The target was a Bacteroidota protein similar to galactoside O-acetyltransferase, with this sequence: MVDPFNFLKRVYNKIYTPICKKKMGTCGNNVFITPFDSIMTYESMYVGNNVHIAYHADFVATKSKIIIGDNVVFGPHVSIRGGDHRMNVLGKFITDIGDDNKLPENDQDVVFEGDNWIGMNSTILKGVTIGRGSIVAAGSVVNRSTVPYSIVGGVPAKVLRMRFTPEEIQEHERILYSDI

Its binding site spanned loops, strands and a helix near the C-terminus. The starting design was a 66-residue minibinder: SDDDDLSDEDWMLISLAKTALYMSPTRSREERIKYVEIILAQVEDNDIKNPAALKKIRKIAEEILK

In silico complex, binder last:
């Protein structure tokens, strides 16, 4: 039986995907998004080729950039925050600390260097670079950049293992990125 | 040899450092410094205490920063 609500979501996404991609700072080829159920600051997003952003994405950077390289897969329910709220103004409640109190470190770029898999329900915080070939395990909170080809996970995320041996990384890199 | 006493976690961290070194020639100095900072944070987070492992990791970190 066809679910009419799922059909309408697909139609919405088909219509609005081109509109949303046009708002992006850059957008490459073969990029999948679901505007219906996602919150994205498209104007701050710089997206390469062969990128899959699954449903319920929450990608927000109002005073910084979200830079996504080539060949990146995001599972559903991934959150990205390119900024936070200043918390340390003596004598002010959090609700009274406005954007005029922000320090430079409160907004920092988030970068995915490419060949990445970001597991579902993960959160990527301001100033983080996900190194080329790195993988983020599902349910992780990543508050620190990753070395290329590391697999990170947990809250806060730490290295769990390497995707390949160092020798395999060299061969992988040769096959995929060597100029002819 | 000291290598015979290295745990799987020790070798994982050495592998992490070797990977950062392999990638570092194409990176800016700022990026290479960040690699070293990440490596050192992972040594602490994984509670790496073996002196032979720490020596290997430190030597690689010095190479990254050259």
């Amino acid at each position: 039986m066809v679910d009419p609500f799922n059909f309408l979501k697909r139609v919405y996404n088909k219509i609005y995907t081109p509109i949303c991609k046009k708002k992006m700072g850059t957008c490459g080829n073969n990029v999948f998004i679901t505007p219906f159920d996602s919150i994205m600051t498209y104007e701050s997003m710089y997206v390469g080729n062969n990128v899959h952003i699954a449903y319920h994405a929450d990608f927000v950077a109002t005073k910084s950039k979200i830079i996504i390289g080539d060949n990146v897969v995001f599972g559903p329910h991934v959150s990205i925050r390119g900024g936070d709220h200043r918390m340390n103004v003596l004598g002010k409640f959090i609700t009274d600390i406005g954007d005029d109190n922000k320090l430079p470190e409160n907004d920092q770029d988030v970068v995915f260097e490419g060949d990445n898999w970001i597991g579902m329900n993960s959160t990527i915080l301001k100033g983080v670079t996900i190194g080329r070939g790195s993988i983020v395990a599902a349910g992780s909170v990543v508050n620190r950049s990753t070395v290329p080809y590391s697999i990170v996970g947990g809250v806060p995320a730490k290295v769990l293992r390497m995707r390949f041996t160092p020798e395999e990384i060299q061969e992988h890199e040769r096959i995929l990125y060597s100029d002819i | 040899s000291d290598d015979d006493d290295l745990s799987d976690e020790d070798w994982m961290l050495i592998s992490l450092a070797k990977t950062a070194l392999y990638m570092s020639p194409t990176r800016s100095r700022e990026e290479r410094i960040k690699y070293v900072e990440i490596i050192l944070a992972q040594v602490e987070d994984n509670d790496i205490k073996n002196p032979a492992a720490l020596k290997k990791i430190r030597k690689i970190a010095e190479e990254i920063l050259k």

Every residue numbered above 100 here belongs to the target, and all others to the binder. The binder's first helix lay across V147, V159, M162, P166 and I169, while its second ran past R144 to P148 and reached K158. All structures were predicted, and each effect reflects a computed assessment of the interface rather than a measurement. Each step mutated the best design so far, called the incumbent, and was compared with it.

Step 1 was L13I+E31H+I38L. L13 grazed V159, E31 sat near the like-charged E113, and I38 rested on S145, T146 and V147. The variant scored level with the start and was not kept. I13 made no lasting contact, H31 only brushed E113, and L38 lost T146. Any relief of charge repulsion may have been offset by looser packing.

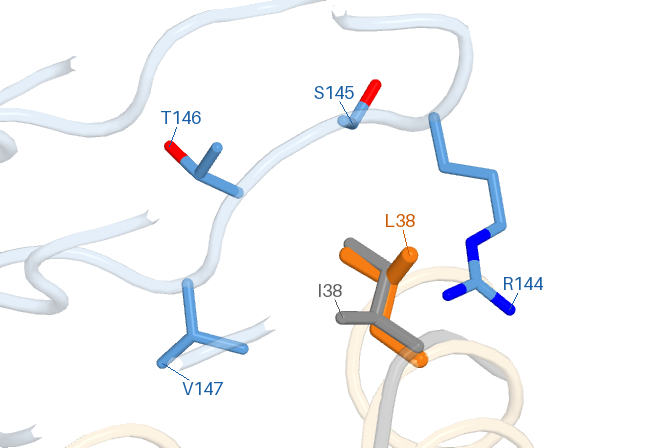
I38L beside target R144 to V147, with the old side chain gray, the new one orange and target residues blue. Dashes in these pictures mark polar contacts in a single prediction; a bond that most other predictions lack is treated as absent in the text.

Step 2 applied I38L alone, where the second helix met the S145 to V147 loop. Predicted binding was essentially unchanged, and the starting design remained the incumbent. Leucine kept S145 and V147 and traded T146 for R144, suggesting that either aliphatic isomer could cover this loop.

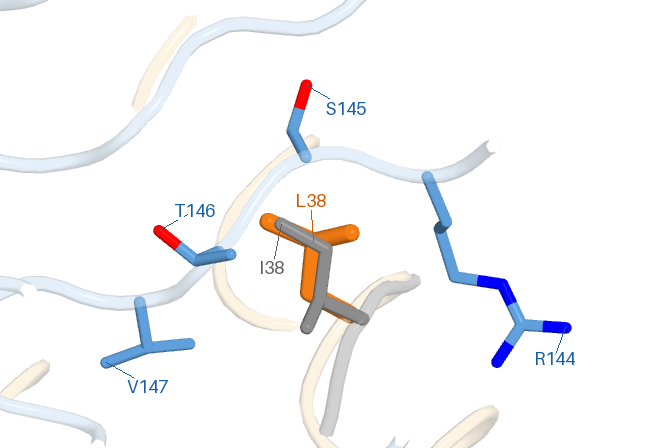
I38L with target R144, S145, T146 and V147.

In step 3, R27N replaced a loop arginine that formed a salt bridge with E113 while lying near the positive R132. The result was a predicted loss. Asparagine, shorter and neutral, had no steady partner, so the bridge had probably been worth more than the repulsion cost.

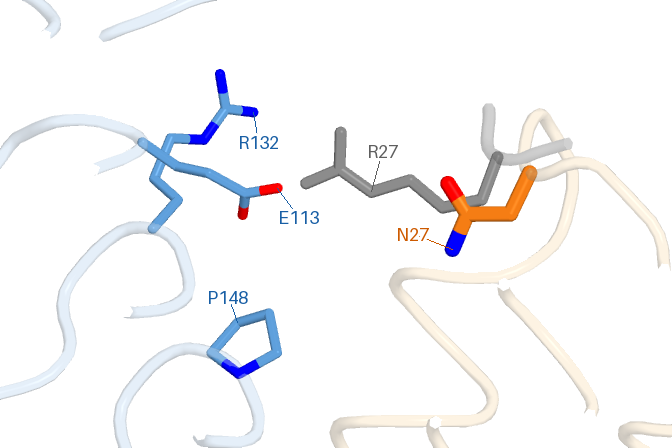
R27N with target E113, R132 and P148.

Step 4, S15N, altered a first-helix serine lying against P166. It scored above the start and became the incumbent. Asparagine touched the same proline, and T19 lost its contact with Y149, neither of which explained the gain.

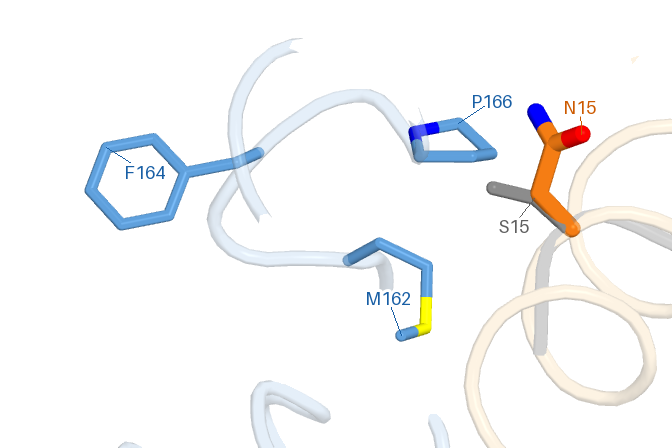
S15N with target M162, F164 and P166.

Step 5 introduced K49T at a loop position with no persistent target contact. There was no appreciable predicted change, and lysine stayed. Threonine likewise remained off the target, the likely reason it mattered little. Elsewhere, T19 regained Y149 and K34 lost a hydrogen bond to S145.

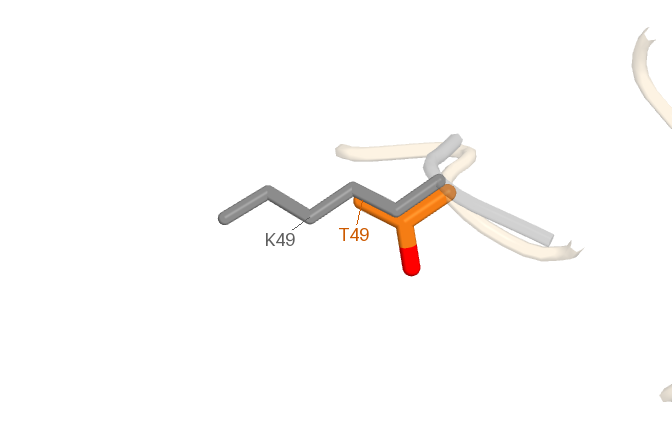
K49T, with no target residue near enough to draw.

Y22F, in step 6, removed the hydroxyl from a ring lying on I169, Q170 and E173 of the target helix. The variant scored about even with the incumbent and was set aside. Phenylalanine met the same three residues, implying that the hydroxyl contributed little.

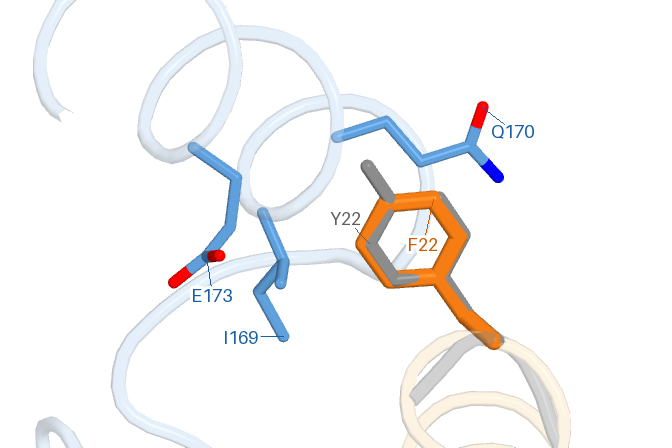
Y22F with target I169, Q170 and E173.

Step 7 combined Y22R+Y35H+A41Y, changing residues that touched the target helix, P148 and R144, respectively. It scored far below the incumbent, and the binder could not be placed reliably. Lost tyrosine packing or crowding at position 41 could have been responsible, but the three effects were not separable.

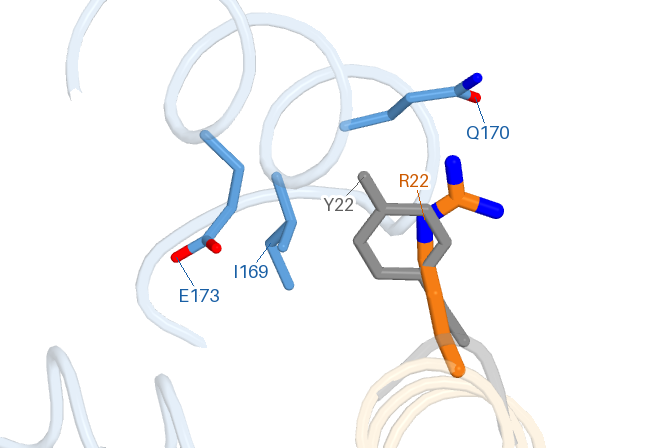
Y22R with target I169, Q170 and E173.

In step 8, L16Q changed a first-helix leucine seated on V147 and M162. This design was predicted to bind worse. Glutamine reached both residues, but its polar amide was presumably a poor match for hydrophobic side chains that could not replace its hydrogen bonds to water.

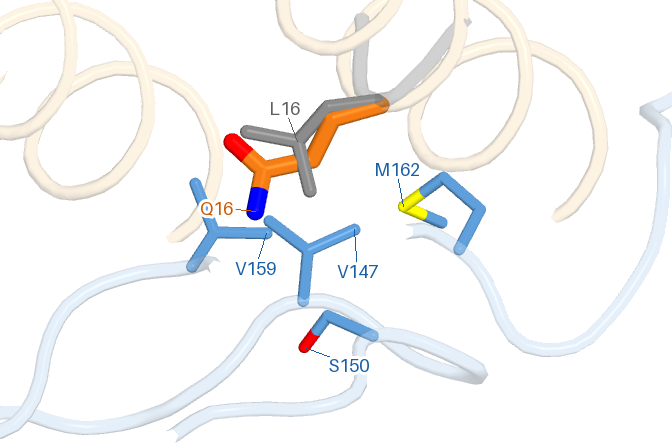
L16Q with target V147, S150, V159 and M162.

Step 9, M12Y, replaced a methionine lying along the target strand at V159, L160 and R161. A large predicted loss followed, with no dependable binding geometry. The rigid ring may have been too bulky for a space that accommodated flexible methionine.

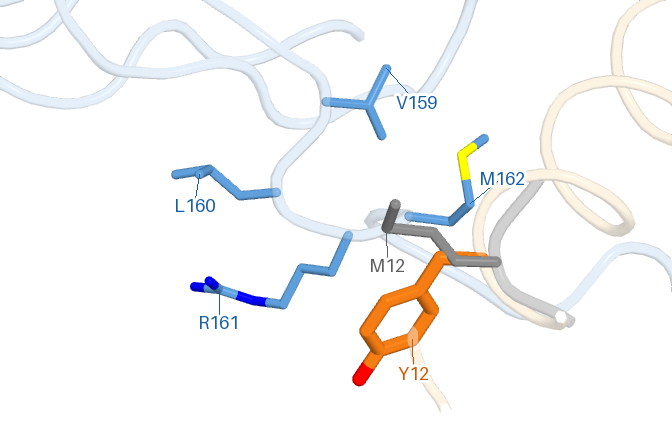
M12Y with target V159, L160, R161 and M162.

Step 10 returned to the leucine on V147 and M162 with L16W. The variant scored far below the incumbent. Its placement was too uncertain to assign contacts, although an indole in the middle of the interface could plausibly have held the surfaces apart.

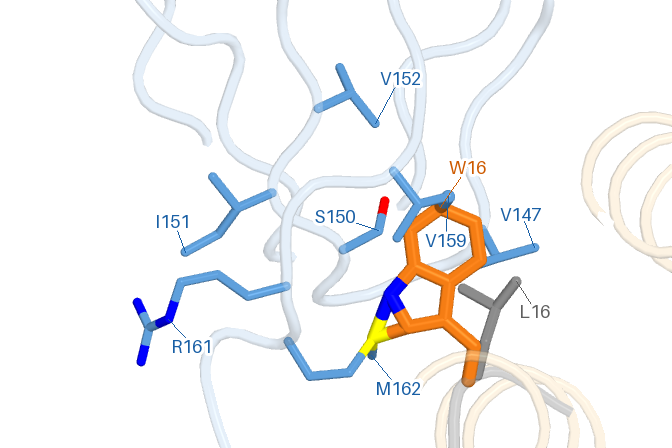
L16W amid target residues including V147, S150, V159 and M162.

In step 11, Q42D changed a second-helix glutamine that touched K158 and V159 and hydrogen-bonded to the V159 backbone. The design was predicted to bind better and became the incumbent, now S15N+Q42D. Aspartate kept the backbone bond and added a salt bridge to R144. Meanwhile, D45 gained a backbone hydrogen bond with K158, L13 settled on V159, and T19 met Y149. A negative charge probably suited this basic patch of the target.

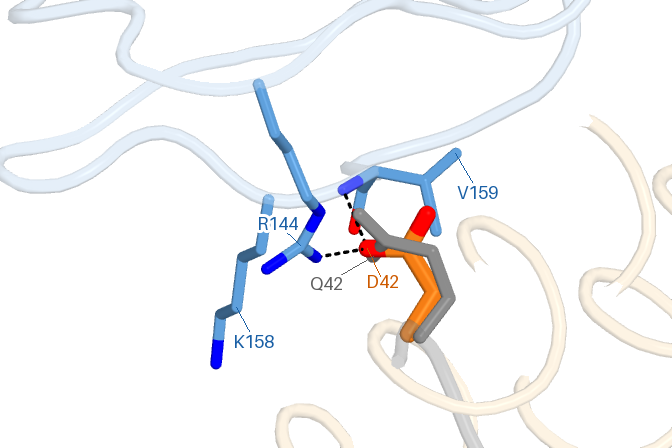
Q42D with target R144, K158 and V159.

Step 12, D42P, exchanged that aspartate, with its bonds to R144 and V159, for proline. The predicted loss was large. Proline made no stable target contact, and M12, L13 and T19 each lost a partner. Besides lacking the polar group, proline probably disturbed the helix, since it has no backbone amide hydrogen.

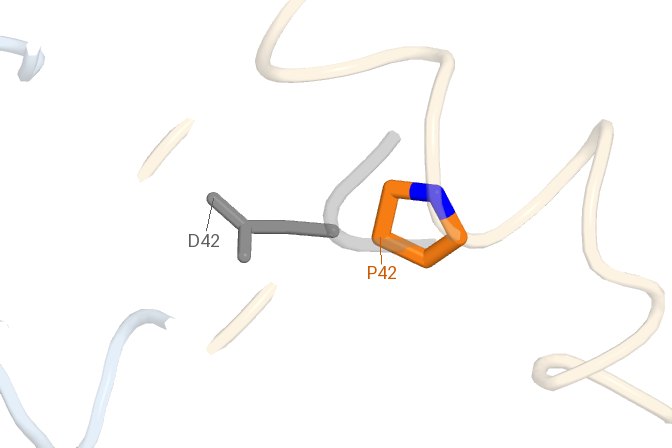
D42P, with the old binder laid onto the new pose and no target residue near enough to draw.

Step 13 made L16I, at a leucine that by then touched V147, V159 and M162. It scored far below the incumbent. Isoleucine retained all three partners, so its own contacts did not explain the drop. However, M12 lost L160, L13 lost V159 and T19 lost Y149, hinting that branching nearer the backbone shifted how the helix sat.

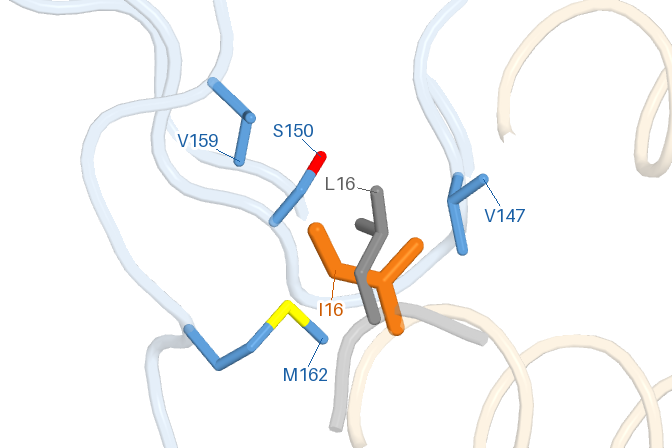
L16I with target V147, S150, V159 and M162.

D42K, in step 14, reversed the charge of the residue bonded to R144 and the V159 backbone. Binding was predicted to be far worse, and no trustworthy arrangement emerged. Lysine was probably repelled by R144 and K158, consistent with the benefit of aspartate there.

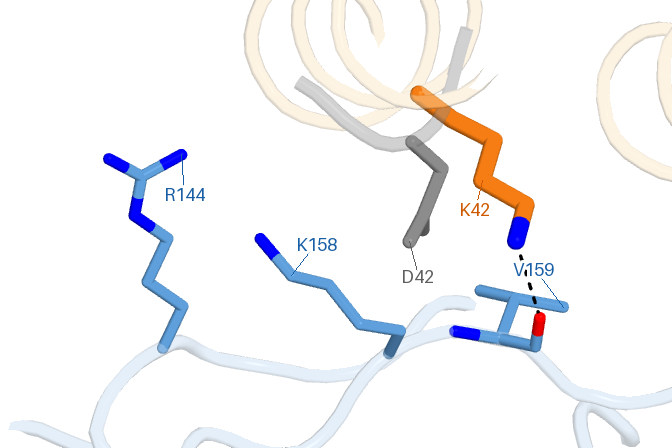
D42K with target R144, K158 and V159.

Step 15 was K18N+I38T+A41P. K18 had leaned on P166, I38 on S145 to V147, and A41 on R144. Together the mutations gave a large predicted loss and left the binder's position unresolved. Proline within the second helix was a plausible cause, but reduced nonpolar packing at positions 18 and 38 could also have contributed.

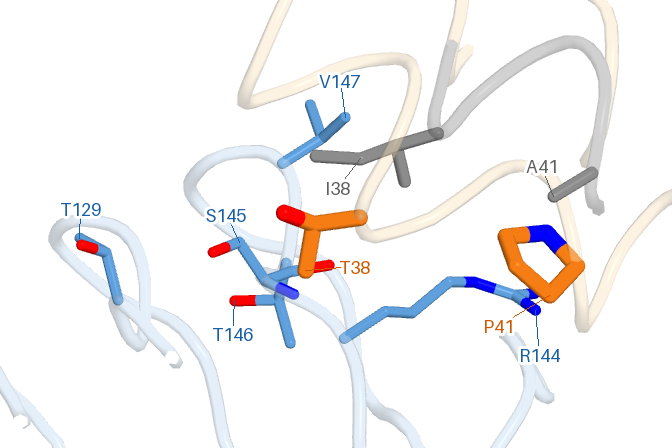
I38T and A41P, laid onto the earlier design's pose, with target T129 and R144 to V147.

Step 16 brought L6F+M12V+M23F. L6 lay in a loop without a regular target partner, M12 touched V159 to R161, and M23 touched P148 and E173. The combination yielded a predicted gain, and all three were carried forward. F6 stayed unengaged, V12 kept V159 and R161, and F23 added Y149 and I169 to methionine's contacts. Elsewhere, N46 gained a hydrogen bond to the V159 backbone, T19 traded Y149 for V147, and Y22 gave up I169 and E173. The broader aromatic packing of F23 was a reasonable explanation, though no variant isolated it.

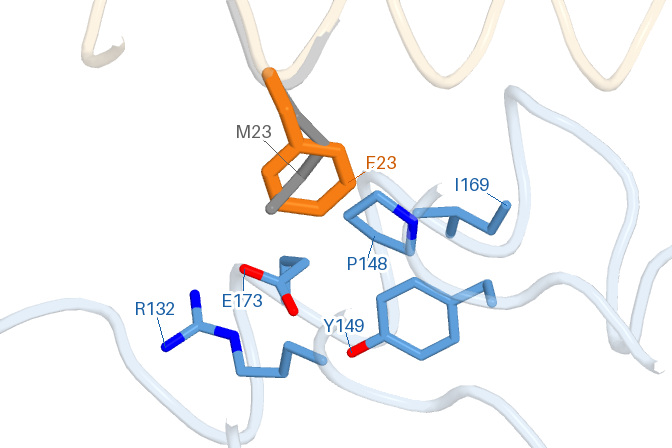
M23F with target R132, P148, Y149, I169 and E173.

In step 17, F23N+Y35F+D42P altered that phenylalanine with its four partners, the tyrosine on P148, and the aspartate bonded to R144 and V159. The variant scored far below the incumbent. N23 retained only P148, F35 touched V147 and P148, and P42 disengaged. Proline had been very costly alone and may have sufficed here, leaving the share of the other mutations unknown.

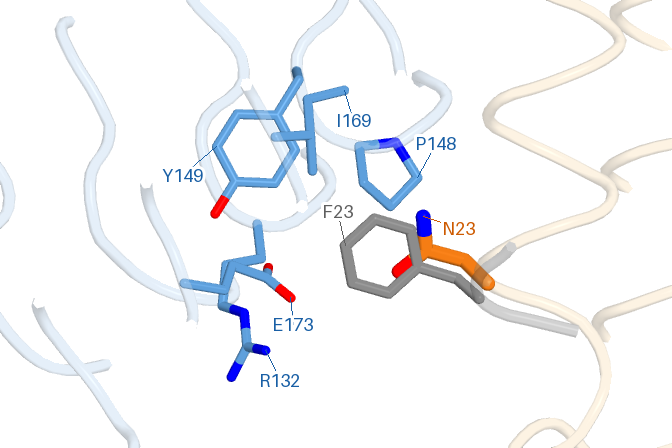
F23N with target R132, P148, Y149, I169 and E173.

Step 18, I38Y, replaced the isoleucine spanning S145, T146 and V147. The design was predicted to bind worse. Tyrosine lay against S145 and hydrogen-bonded to it but lost the other two residues. One polar bond apparently did not repay the lost aliphatic fit along the loop.

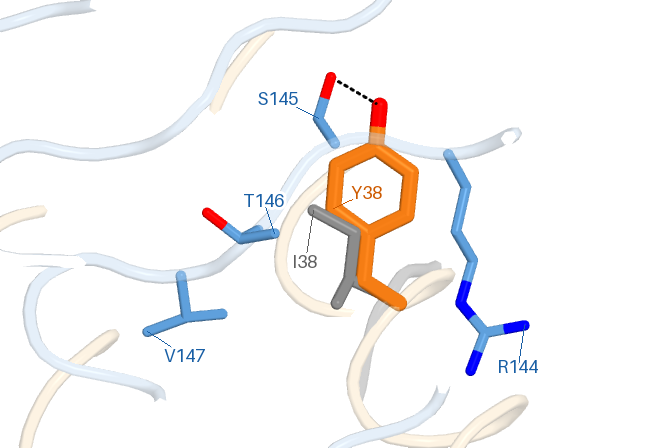
I38Y with target R144, S145, T146 and V147.

The best design overall came from step 16 and carried L6F+M12V+S15N+M23F+Q42D. It scored far above the start, and its interface was predicted with confidence. Its sequence was: SDDDDFSDEDWVLINLAKTALYFSPTRSREERIKYVEIILADVEDNDIKNPAALKKIRKIAEEILK

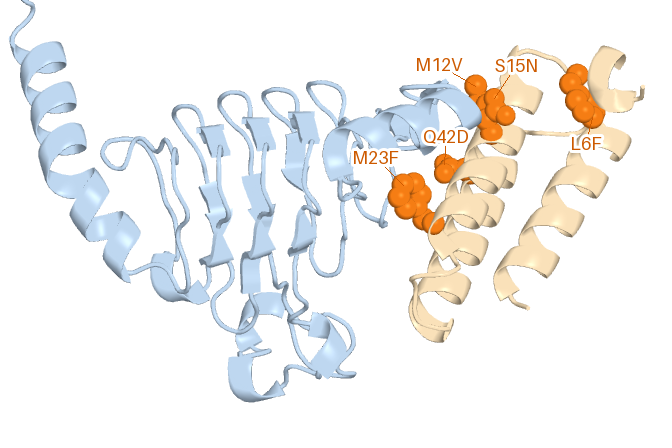
The final complex, with the target pale blue, the binder pale orange and side chains that differ from the start as orange spheres.

Against this target, the predictions favored a closely fitted hydrophobic center with an acidic edge. Binder position 16 needed leucine against target V147, V159 and M162, where polar, larger and differently branched replacements all scored below it. Position 42 did best with aspartate, which joined D45 in pairing with target R144 and, like N46, bonded to the V159 backbone. Position 38 suited isoleucine or leucine along the S145 to V147 loop, and asparagine was preferred to serine at 15, beside P166. Valine at 12 and phenylalanine at 23 were supported only as part of a combination, while position 22 accepted tyrosine or phenylalanine. The predictions argued against tyrosine at 12 or 38, lysine or proline at 42, and giving up the arginine at 27 for asparagine.